Student: The target is a bacterial OmpA family protein: MDGGHLIEGHTDNVGNPVSNQQLSEKRAQSVKDWLVISSNVPEGRFEVKGLGDTKPIADNQTEDGKAKNRRVEIILIPSATQ

The starting antibody Fv, numbered sequentially along each chain, is: VH: QVQLVQSGPEVKKPGASVKVSCKASGYTFTRFGISWVRQAPGQGLEWLGWINPKNGNTNYAQKFQGRVTMTTDTSTSTASMELRSLRSDDTAVYYCARFYNRSLGGGGSSGAPIFFPWGQGTLVTVSS VL: DIQMTQSPVSLSASVGDRVTITCRASQSIDYYLNWYQQKPGRAPKLLIYYAYDSVTGGPSRFSGRGSETEFSLTISSLQPEDFATYYCQQYEELPWTFGQGTKLEIK

Modelled complex:
């Protein structure tokens, strides 16, 4: 299967939403760049998306929760199989 | 596996030139840039410039502009760096290093000049 | 040119110690900072990119922090293989520049 990868950046809720959006996108792009050079996979197999603080997975009221929300997710996008 | 293998040590006199080669293997040579970085004995690292093997475009640090020429040969997957008008303070280990260049040498938001892998280094000694 | 200044220049520590090395940029470099490890006679090895992010398969005891002009590398529990020289490198603008290095020695 030769699908693609979506790289999503996420932040905690510290700072303003515009800055968090930009940071999440830049961080996701940096992860893409590392994967391209370390894996030799063509860059076209990766897409980047920053989501700022809009998709928390833990409680932003705690330091442990903020740490979990500061993350980059790599999502496999399957090839069209139809 | 990705490798950069460099040519052997050189001893030169002031005023001469040196050419260091860097043979790449394990990847498509034209997909990544090659940077050159040097390290004088007991000192830190200094970037000299990069070359894009796909199109031959270069960017040289201003300090070396006019003295350095970087070239590639895609048929042999080899990058070369020539440094002219050598001085004693050019004594250093010279490294080639591969980098990914989304925008051909920009920094910051336009590129991620992460060096991976590095060649083993080539000692160039300049003495009278 | 952006000057990168590391501190300390050298450091003695024991296996198991927690160590922090700092790097200061002469102007803002956002998060565009790498950390390298170099052992004698070897080429530098990338540990951390984008100020925070560990290379794939790298040891989890290395962590990076900071932004703008002030950055640090922390080793949470030193191992024998961690005694080396560490360099920061900025990539915000050309020429790409390195710190002068921090030598970490066994006490």
């Amino acid at each position: 299967m030769d699908g693609g990868h979506l790289i999503e950046g996420h932040t905690d809720n510290v700072g303003n939403p515009v800055s968090n959006q930009q940071l999440s996108e830049k961080r996701a792009q940096s992860v893409k760049d590392w994967l391209v050079i370390s894996s030799n996979v063509p860059e076209g197999r990766f897409e980047v998306k920053g989501l700022g603080d809009t998709k928390p997975i833990a409680d932003n009221q705690t330091e442990d929760g903020k740490a979990k929300n500061r993350r980059v997710e790599i999502i496999l996008i399957p090839s069209a199989t139809q | 596996q990705v490798q950069l293998v460099q040519s052997g040590p050189e001893v030169k006199k002031p005023g001469a030139s040196v050419k260091v080669s860097c043979k790449a293997s394990g990847y498509t040579f034209t997909r990544f840039g090659i940077s050159w970085v040097r390290q004088a004995p007991g000192q830190g690292l200094e970037w000299l410039g990069w070359i894009n093997p796909k199109n031959g475009n270069t960017n040289y640090a201003q300090k070396f502009q006019g003295r350095v020429t970087m070239t590639t040969d895609t048929s042999t997957s080899t990058a070369s760096m020539e440094l002219r008008s050598l001085r004693s303070d050019d004594t250093a280990v010279y490294y080639c290093a591969r980098f990914y260049n989304r925008s051909l040498g920009g920094g910051g938001s336009s590129g991620a000049p992460i060096f991976f892998p590095w060649g083993q280094g080539t000692l160039v000694t300049v003495s009278s | 040119d952006i000057q990168m200044t590391q501190s300390p220049v050298s450091l003695s520590a024991s296996v198991g110690d927690r160590v922090t090395i700092t790097c200061r940029a002469s102007q803002s470099i956002d998060y565009y900072l790498n950390w390298y490890q170099q052992k004698p006679g070897r080429a530098p090895k990338l540990l951390i990119y984008y100020a925070y992010d560990s290379v794939t398969g790298g040891p989890s005891r290395f962590s990076g922090r900071g932004s703008e002009t002030e950055f640090s590398l922390t080793i949470s529990s030193l191992q024998p293989e961690d005694f080396a020289t560490y360099y920061c490198q900025q990539y915000e603008e050309l020429p790409w520049t390195f710190g002068q290095g921090t030598k970490l020695e066994i006490k």

Tutor: All structures and effects on binding here are computed predictions, not measurements.

Student: The first mutant is VH Phe116Ile + VL Tyr31Lys. The phenylalanine rests against target Trp34 and Ser38, the tyrosine against target Leu23. What happens?

Tutor: Predicted binding is far weaker, so the starting Fv remains the working design. The mutant has no reliable placement on the target. Losing aromatic packing is a plausible cause, though either swap could be responsible.

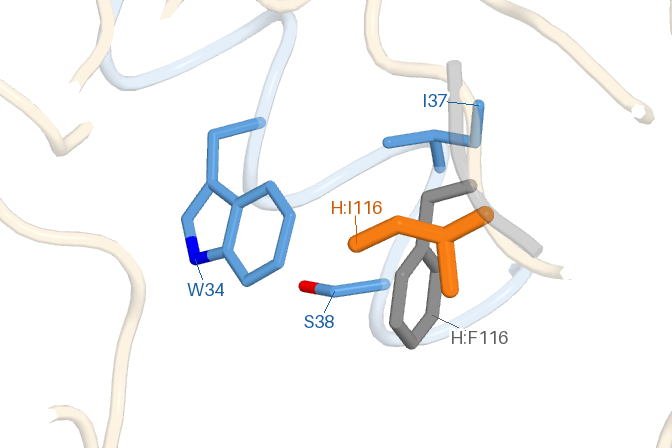
VH Phe116Ile is overlaid on the earlier pose near target Trp34, Ile37 and Ser38, with the old side chain gray, the new one orange and target residues blue. Each close-up shows one of several predicted models, with close polar atoms joined by dashes; the text goes by what most predictions agree on, which may be fewer bonds.

Student: What about VH Gly26Arg + VH Arg102Lys + VL Tyr49Gly + VL Thr56Ile? VH Gly26 grazes target Asn40, while VH Arg102 meets target Gln29 and forms a salt bridge with Asp33. VL Tyr49 covers target Ser30, Val31 and Trp34, and VL Thr56 hydrogen-bonds to that tryptophan.

Tutor: It ranks lower and is dropped. Its new contacts are uncertain, but glycine has no ring to pack and isoleucine no hydroxyl to bond, so the hold on target Trp34 may suffer.

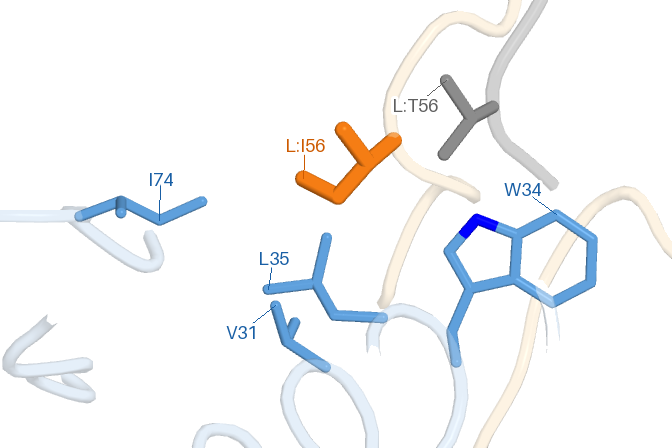
VL Thr56Ile is shown with target Val31, Trp34, Leu35 and Ile74.

Student: VL Asp53, in CDR-L2, forms a salt bridge with target Arg27. What does Asp53Ala do?

Tutor: This swap alone is predicted to diminish binding greatly, so the aspartate stays. No dependable pose emerges. Alanine offers neither charge nor side-chain hydrogen bonds, which suggests that this spot needs a polar group.

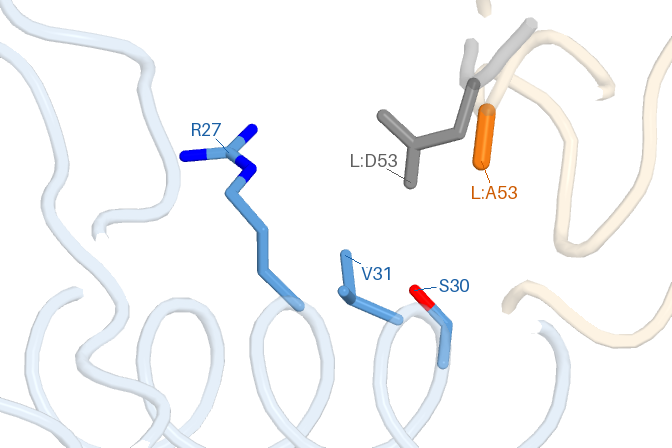
VL Asp53Ala is shown with target Arg27, Ser30 and Val31.

Student: And VH Gly26Tyr + VH Ala112Ser? The glycine in CDR-H1 just reaches target Asn40, and the alanine in CDR-H3 sits against target Asp33.

Tutor: The predicted effect is positive, and this becomes the working design. VH Ser112 keeps the packing and adds a hydrogen bond to target Asp33, while VH Tyr26 makes no lasting contact. A small hydroxyl group suits a neighboring carboxylate, but the pairing leaves each swap's share unknown.

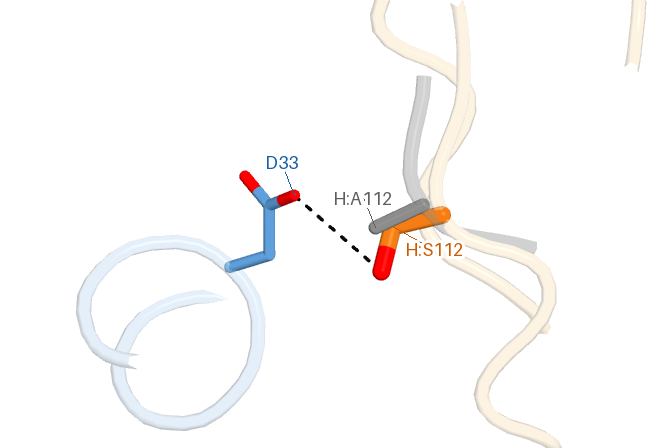
VH Ala112Ser is shown beside target Asp33.

Student: VL Tyr50Arg + VL Val55Ile changes CDR-L2, where the tyrosine lies across target Lys26, Arg27 and Ser30 and the valine touches target Trp34. How does it fare?

Tutor: It is computed to be highly unfavorable and is set aside. Without a trustworthy pose I can only infer a cause: arginine would bring positive charge to an already positive patch. The bulkier isoleucine's effect can't be separated here.

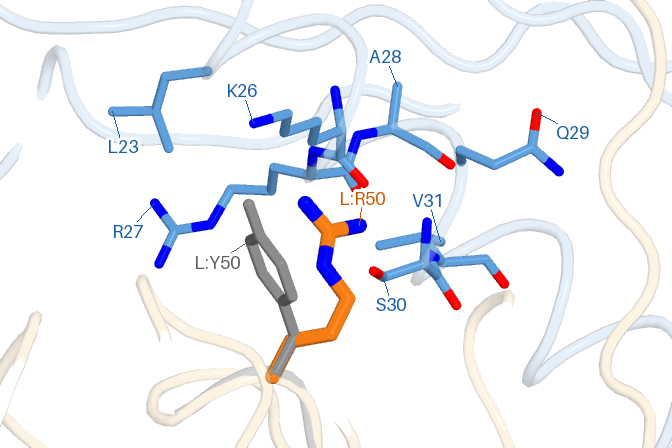
VL Tyr50Arg is overlaid on the earlier pose near target Lys26, Arg27 and Ser30.

Student: In CDR-H3, VH Pro113 has no stable target contact, while VH Phe116 now meets target Trp34, Ile37 and Ser38. What comes of VH Pro113Ala + VH Phe116Tyr?

Tutor: Predicted binding is stronger, and both swaps carry forward. VH Tyr116 lies against target Trp34 and Ser38, VH Ala113 stays out of steady contact, and VH Ile114 leaves target Trp34. These contacts don't explain the gain. Tyrosine preserves the ring, and removing proline may let the loop settle differently.

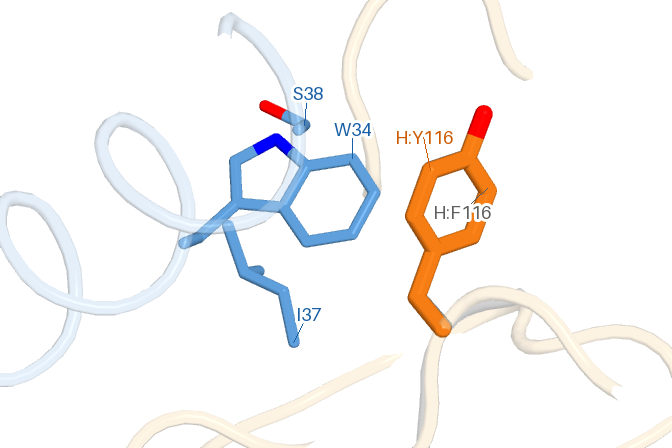
VH Phe116Tyr is shown with target Trp34, Ile37 and Ser38.

Student: How about VH Tyr27Gln + VH Phe99Leu? The old residues only brush target Asn40 and Ile37, respectively.

Tutor: That mutant ranks lower, leaving the working design unchanged. VH Leu99 still brushes target Ile37, and VH Gln27 has no steady partner. Elsewhere, packing is lost between VH Ser112 and target Asp33, and between VL Tyr52 and target Arg27. Perhaps one or both rings support the loops that make the contacts.

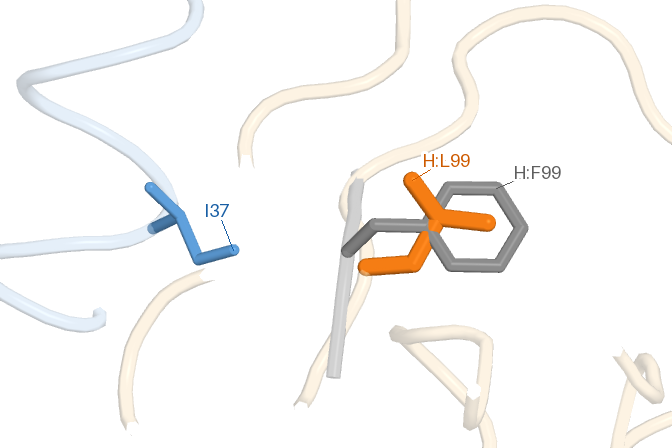
VH Phe99Leu is shown beside target Ile37.

Student: Consider VH Tyr100Leu + VL Tyr50Lys. VH Tyr100 spans target Asp33, Val36, Ile37 and Glu43, and VL Tyr50 covers target Lys26, Arg27 and Ser30.

Tutor: The predicted effect is strongly negative, and neither swap is kept. The complex can't be modelled with confidence. Leucine probably covers less of the helix than tyrosine does, and lysine may be repelled by the basic patch.

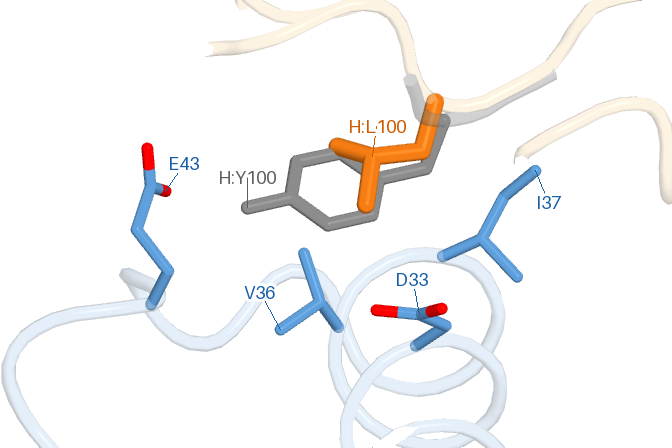
VH Tyr100Leu is overlaid on the earlier pose near target Asp33, Val36, Ile37 and Glu43.

Student: What of VH Tyr116Met + VL Tyr32Phe? The first tyrosine contacts target Trp34 and Ser38, and the second skims target Lys26.

Tutor: The pair is predicted to diminish binding, so both tyrosines stay. VH Met116 touches target Ile37 and Ser38 but not Trp34, which VH Ile114 meets again. VL Phe32 still skims target Lys26. A flexible chain may be a poor substitute for a ring beside the tryptophan, although the lost VL hydroxyl could also matter.

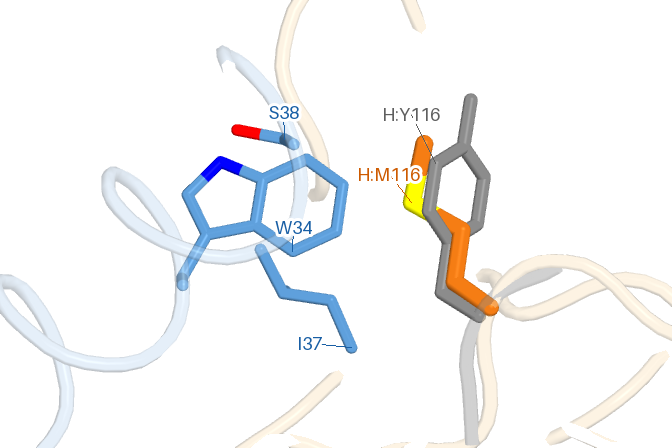
VH Tyr116Met is shown with target Trp34, Ile37 and Ser38.

Student: And VH Tyr27Gln + VH Ser112Arg? The tyrosine lightly touches target Asn40, and the serine sits against target Asp33.

Tutor: Predicted binding is weaker, and the working design stands. VH Gln27 retains the light touch and VH Ile114 regains target Trp34, but VH Arg112 finds no stable contact. Despite its complementary charge, arginine may be too long for the space beside target Asp33. VH Tyr27Gln, now seen in two weaker mutants, could contribute too.

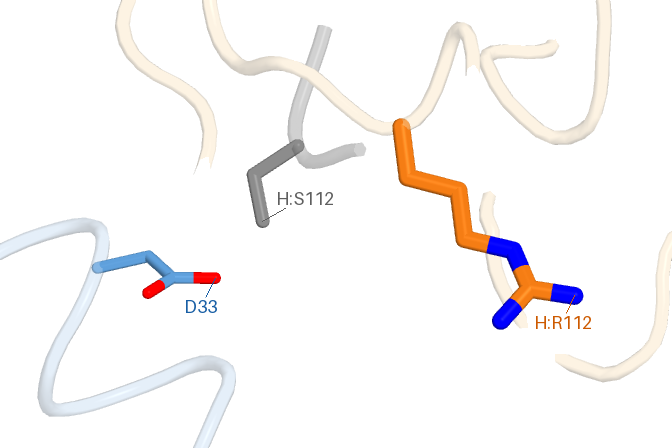
VH Ser112Arg is shown with target Asp33.

Student: Next is VH Phe32Leu + VL Asp53Asn + VL Val55Ile + VL Glu93Ser. VH Phe32 contacts target Val36 and Ile37. VL Asp53 by now only grazes target Arg27, Ser30 and Val31, VL Val55 meets target Trp34, and VL Glu93 has no regular contact.

Tutor: This mutant ranks higher and becomes the working design. VH Leu32 holds target Ile37, although VH Tyr100 lets go of it. VL Ile55 stays on target Trp34, and VL Ser93 remains unengaged. Hydrogen bonds appear from VL Asn53 to target Ser30 and from VL Tyr52 to target Arg27. Unlike alanine, asparagine keeps VL position 53 polar, which may suffice now that the salt bridge has faded. No single swap can take the credit.

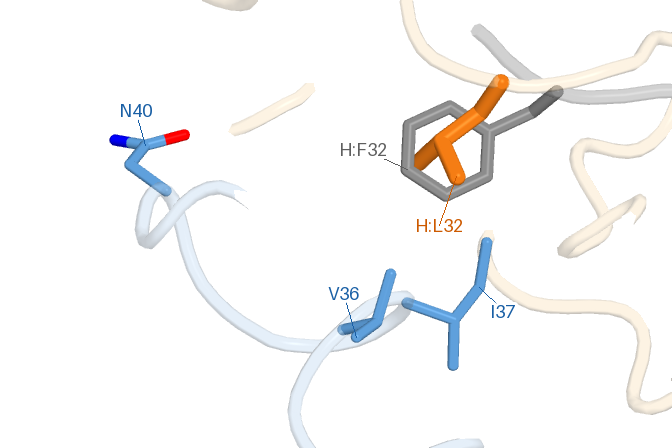
VH Phe32Leu is shown with target Val36, Ile37 and Asn40.

Student: VL Tyr52Gln replaces the tyrosine that hydrogen-bonds to target Arg27. What is the result?

Tutor: It is computed to be favorable and joins the working design. VL Gln52 makes no persistent target contact, so the contacts don't account for the improvement. A hydrogen bond seen in a model isn't necessarily worth preserving.

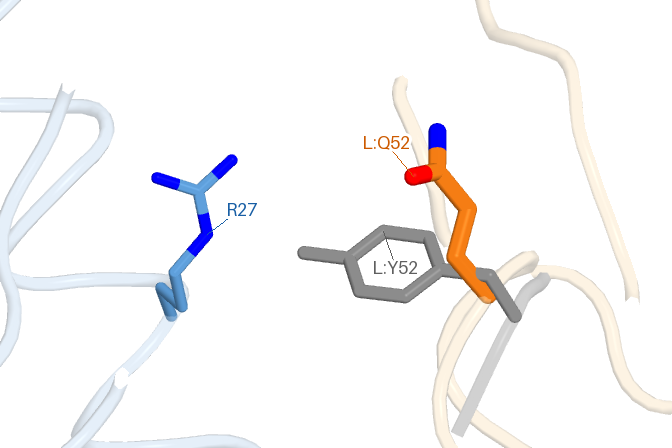
VL Tyr52Gln is shown with target Arg27.

Student: How does VL Tyr32Met + VL Tyr50His compare? VL Tyr32 hardly reaches target Lys26, while VL Tyr50 rests on target Lys26 and Ser30.

Tutor: It ranks far lower and is discarded. VL His50 keeps only target Ser30, and VL Met32 has no steady contact, though VH Ile114 picks up target Asp33 and Trp34. Tyrosine's larger ring may be needed to cover the hydrocarbon stem of target Lys26, which would also fit the arginine and lysine results at VL position 50.

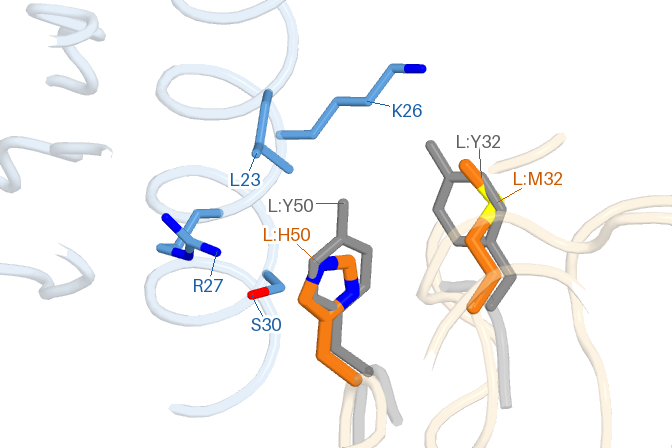
VL Tyr32Met + VL Tyr50His is shown with target Leu23, Lys26, Arg27 and Ser30.

Student: What about VH Tyr116Ile + VL Asp30Gln? The tyrosine currently touches target Trp34, Ile37 and Ser38, and the aspartate in CDR-L1 forms a salt bridge with target Lys26.

Tutor: Predicted binding is much weaker, so neither swap is adopted. No convincing pose is found. Glutamine can't supply the negative charge, and branched isoleucine lacks a flat face for the tryptophan. Either loss could be the cause.

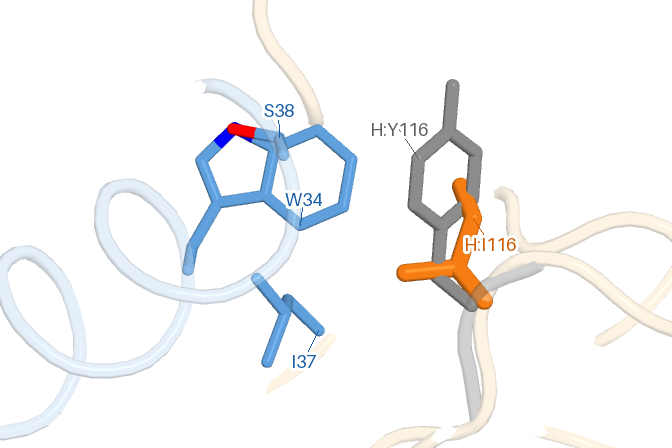
VH Tyr116Ile is overlaid on the earlier pose near target Trp34, Ile37 and Ser38.

Student: VH Arg102 lies along target Gln29 and Asp33, forming a salt bridge with the latter. What does Arg102Ser do?

Tutor: The predicted effect is negative, and the arginine stays. VH Ser102 merely grazes target Glu43, and VH Leu32 loses target Ile37. A new backbone hydrogen bond links VH Leu104 to target Gln29, but it apparently can't make up for arginine's reach and charge.

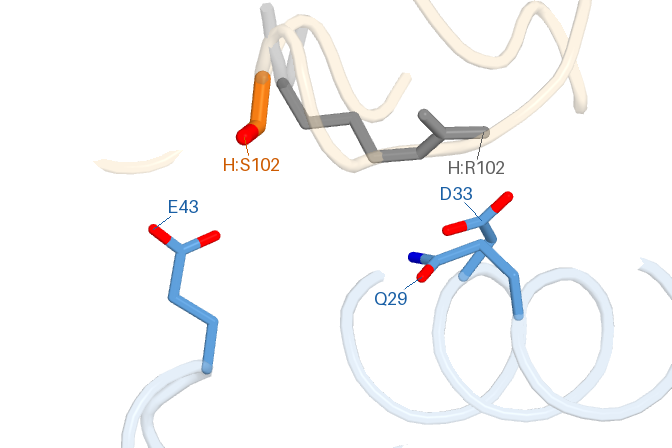
VH Arg102Ser is shown with target Gln29, Asp33 and Glu43.

Student: Which design is best overall?

Tutor: The working design that gains VL Tyr52Gln. It ranks far higher than the start, and its interface is confidently predicted. In all, it carries Gly26Tyr + Phe32Leu + Ala112Ser + Pro113Ala + Phe116Tyr in VH, and Tyr52Gln + Asp53Asn + Val55Ile + Glu93Ser in VL.

Its sequence is: VH: QVQLVQSGPEVKKPGASVKVSCKASYYTFTRLGISWVRQAPGQGLEWLGWINPKNGNTNYAQKFQGRVTMTTDTSTSTASMELRSLRSDDTAVYYCARFYNRSLGGGGSSGSAIFYPWGQGTLVTVSS VL: DIQMTQSPVSLSASVGDRVTITCRASQSIDYYLNWYQQKPGRAPKLLIYYAQNSITGGPSRFSGRGSETEFSLTISSLQPEDFATYYCQQYESLPWTFGQGTKLEIK

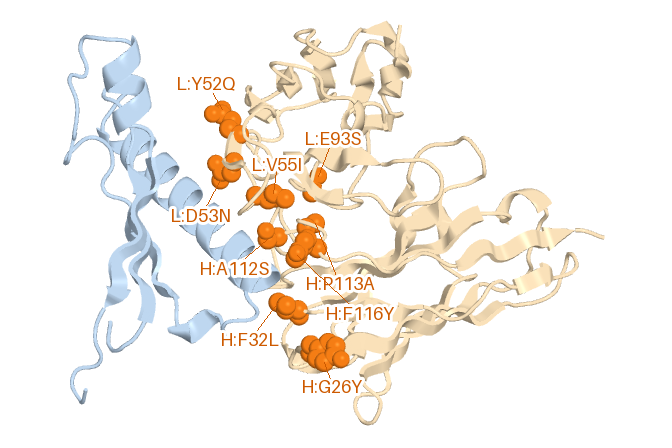
The whole final complex is shown with the target pale blue, the binder pale orange and side chains that differ from the start as orange spheres.

Student: So what does this target want from a binder?

Tutor: The predictions favor covering the hydrophobic helix face around target Trp34 and Ile37. That means an aromatic ring at VH 116, with VL Leu46, Tyr49 and Ile55 surrounding the tryptophan and VL Thr56 hydrogen-bonding to it. VH Leu32 covers target Ile37, and VH Tyr100 covers target Val36 while bonding to Glu43. VH Arg31 and Arg98 add hydrogen bonds around target Asn40, though no swap tests them.

Around this core, they favor matched polar partners: VH Arg102 and a small residue such as VH Ser112 for target Asp33, acidic VL Asp30 and aromatic VL Tyr50 for target Lys26, and a polar side chain at VL 53 near target Arg27 and Ser30.

Single swaps argue against alanine at VL 53 and serine at VH 102. Less firmly, because the evidence comes from combined swaps, the predictions also disfavor a nonaromatic residue at VH 100 or 116, a long one at VH 112, and a positive charge or smaller ring at VL 50.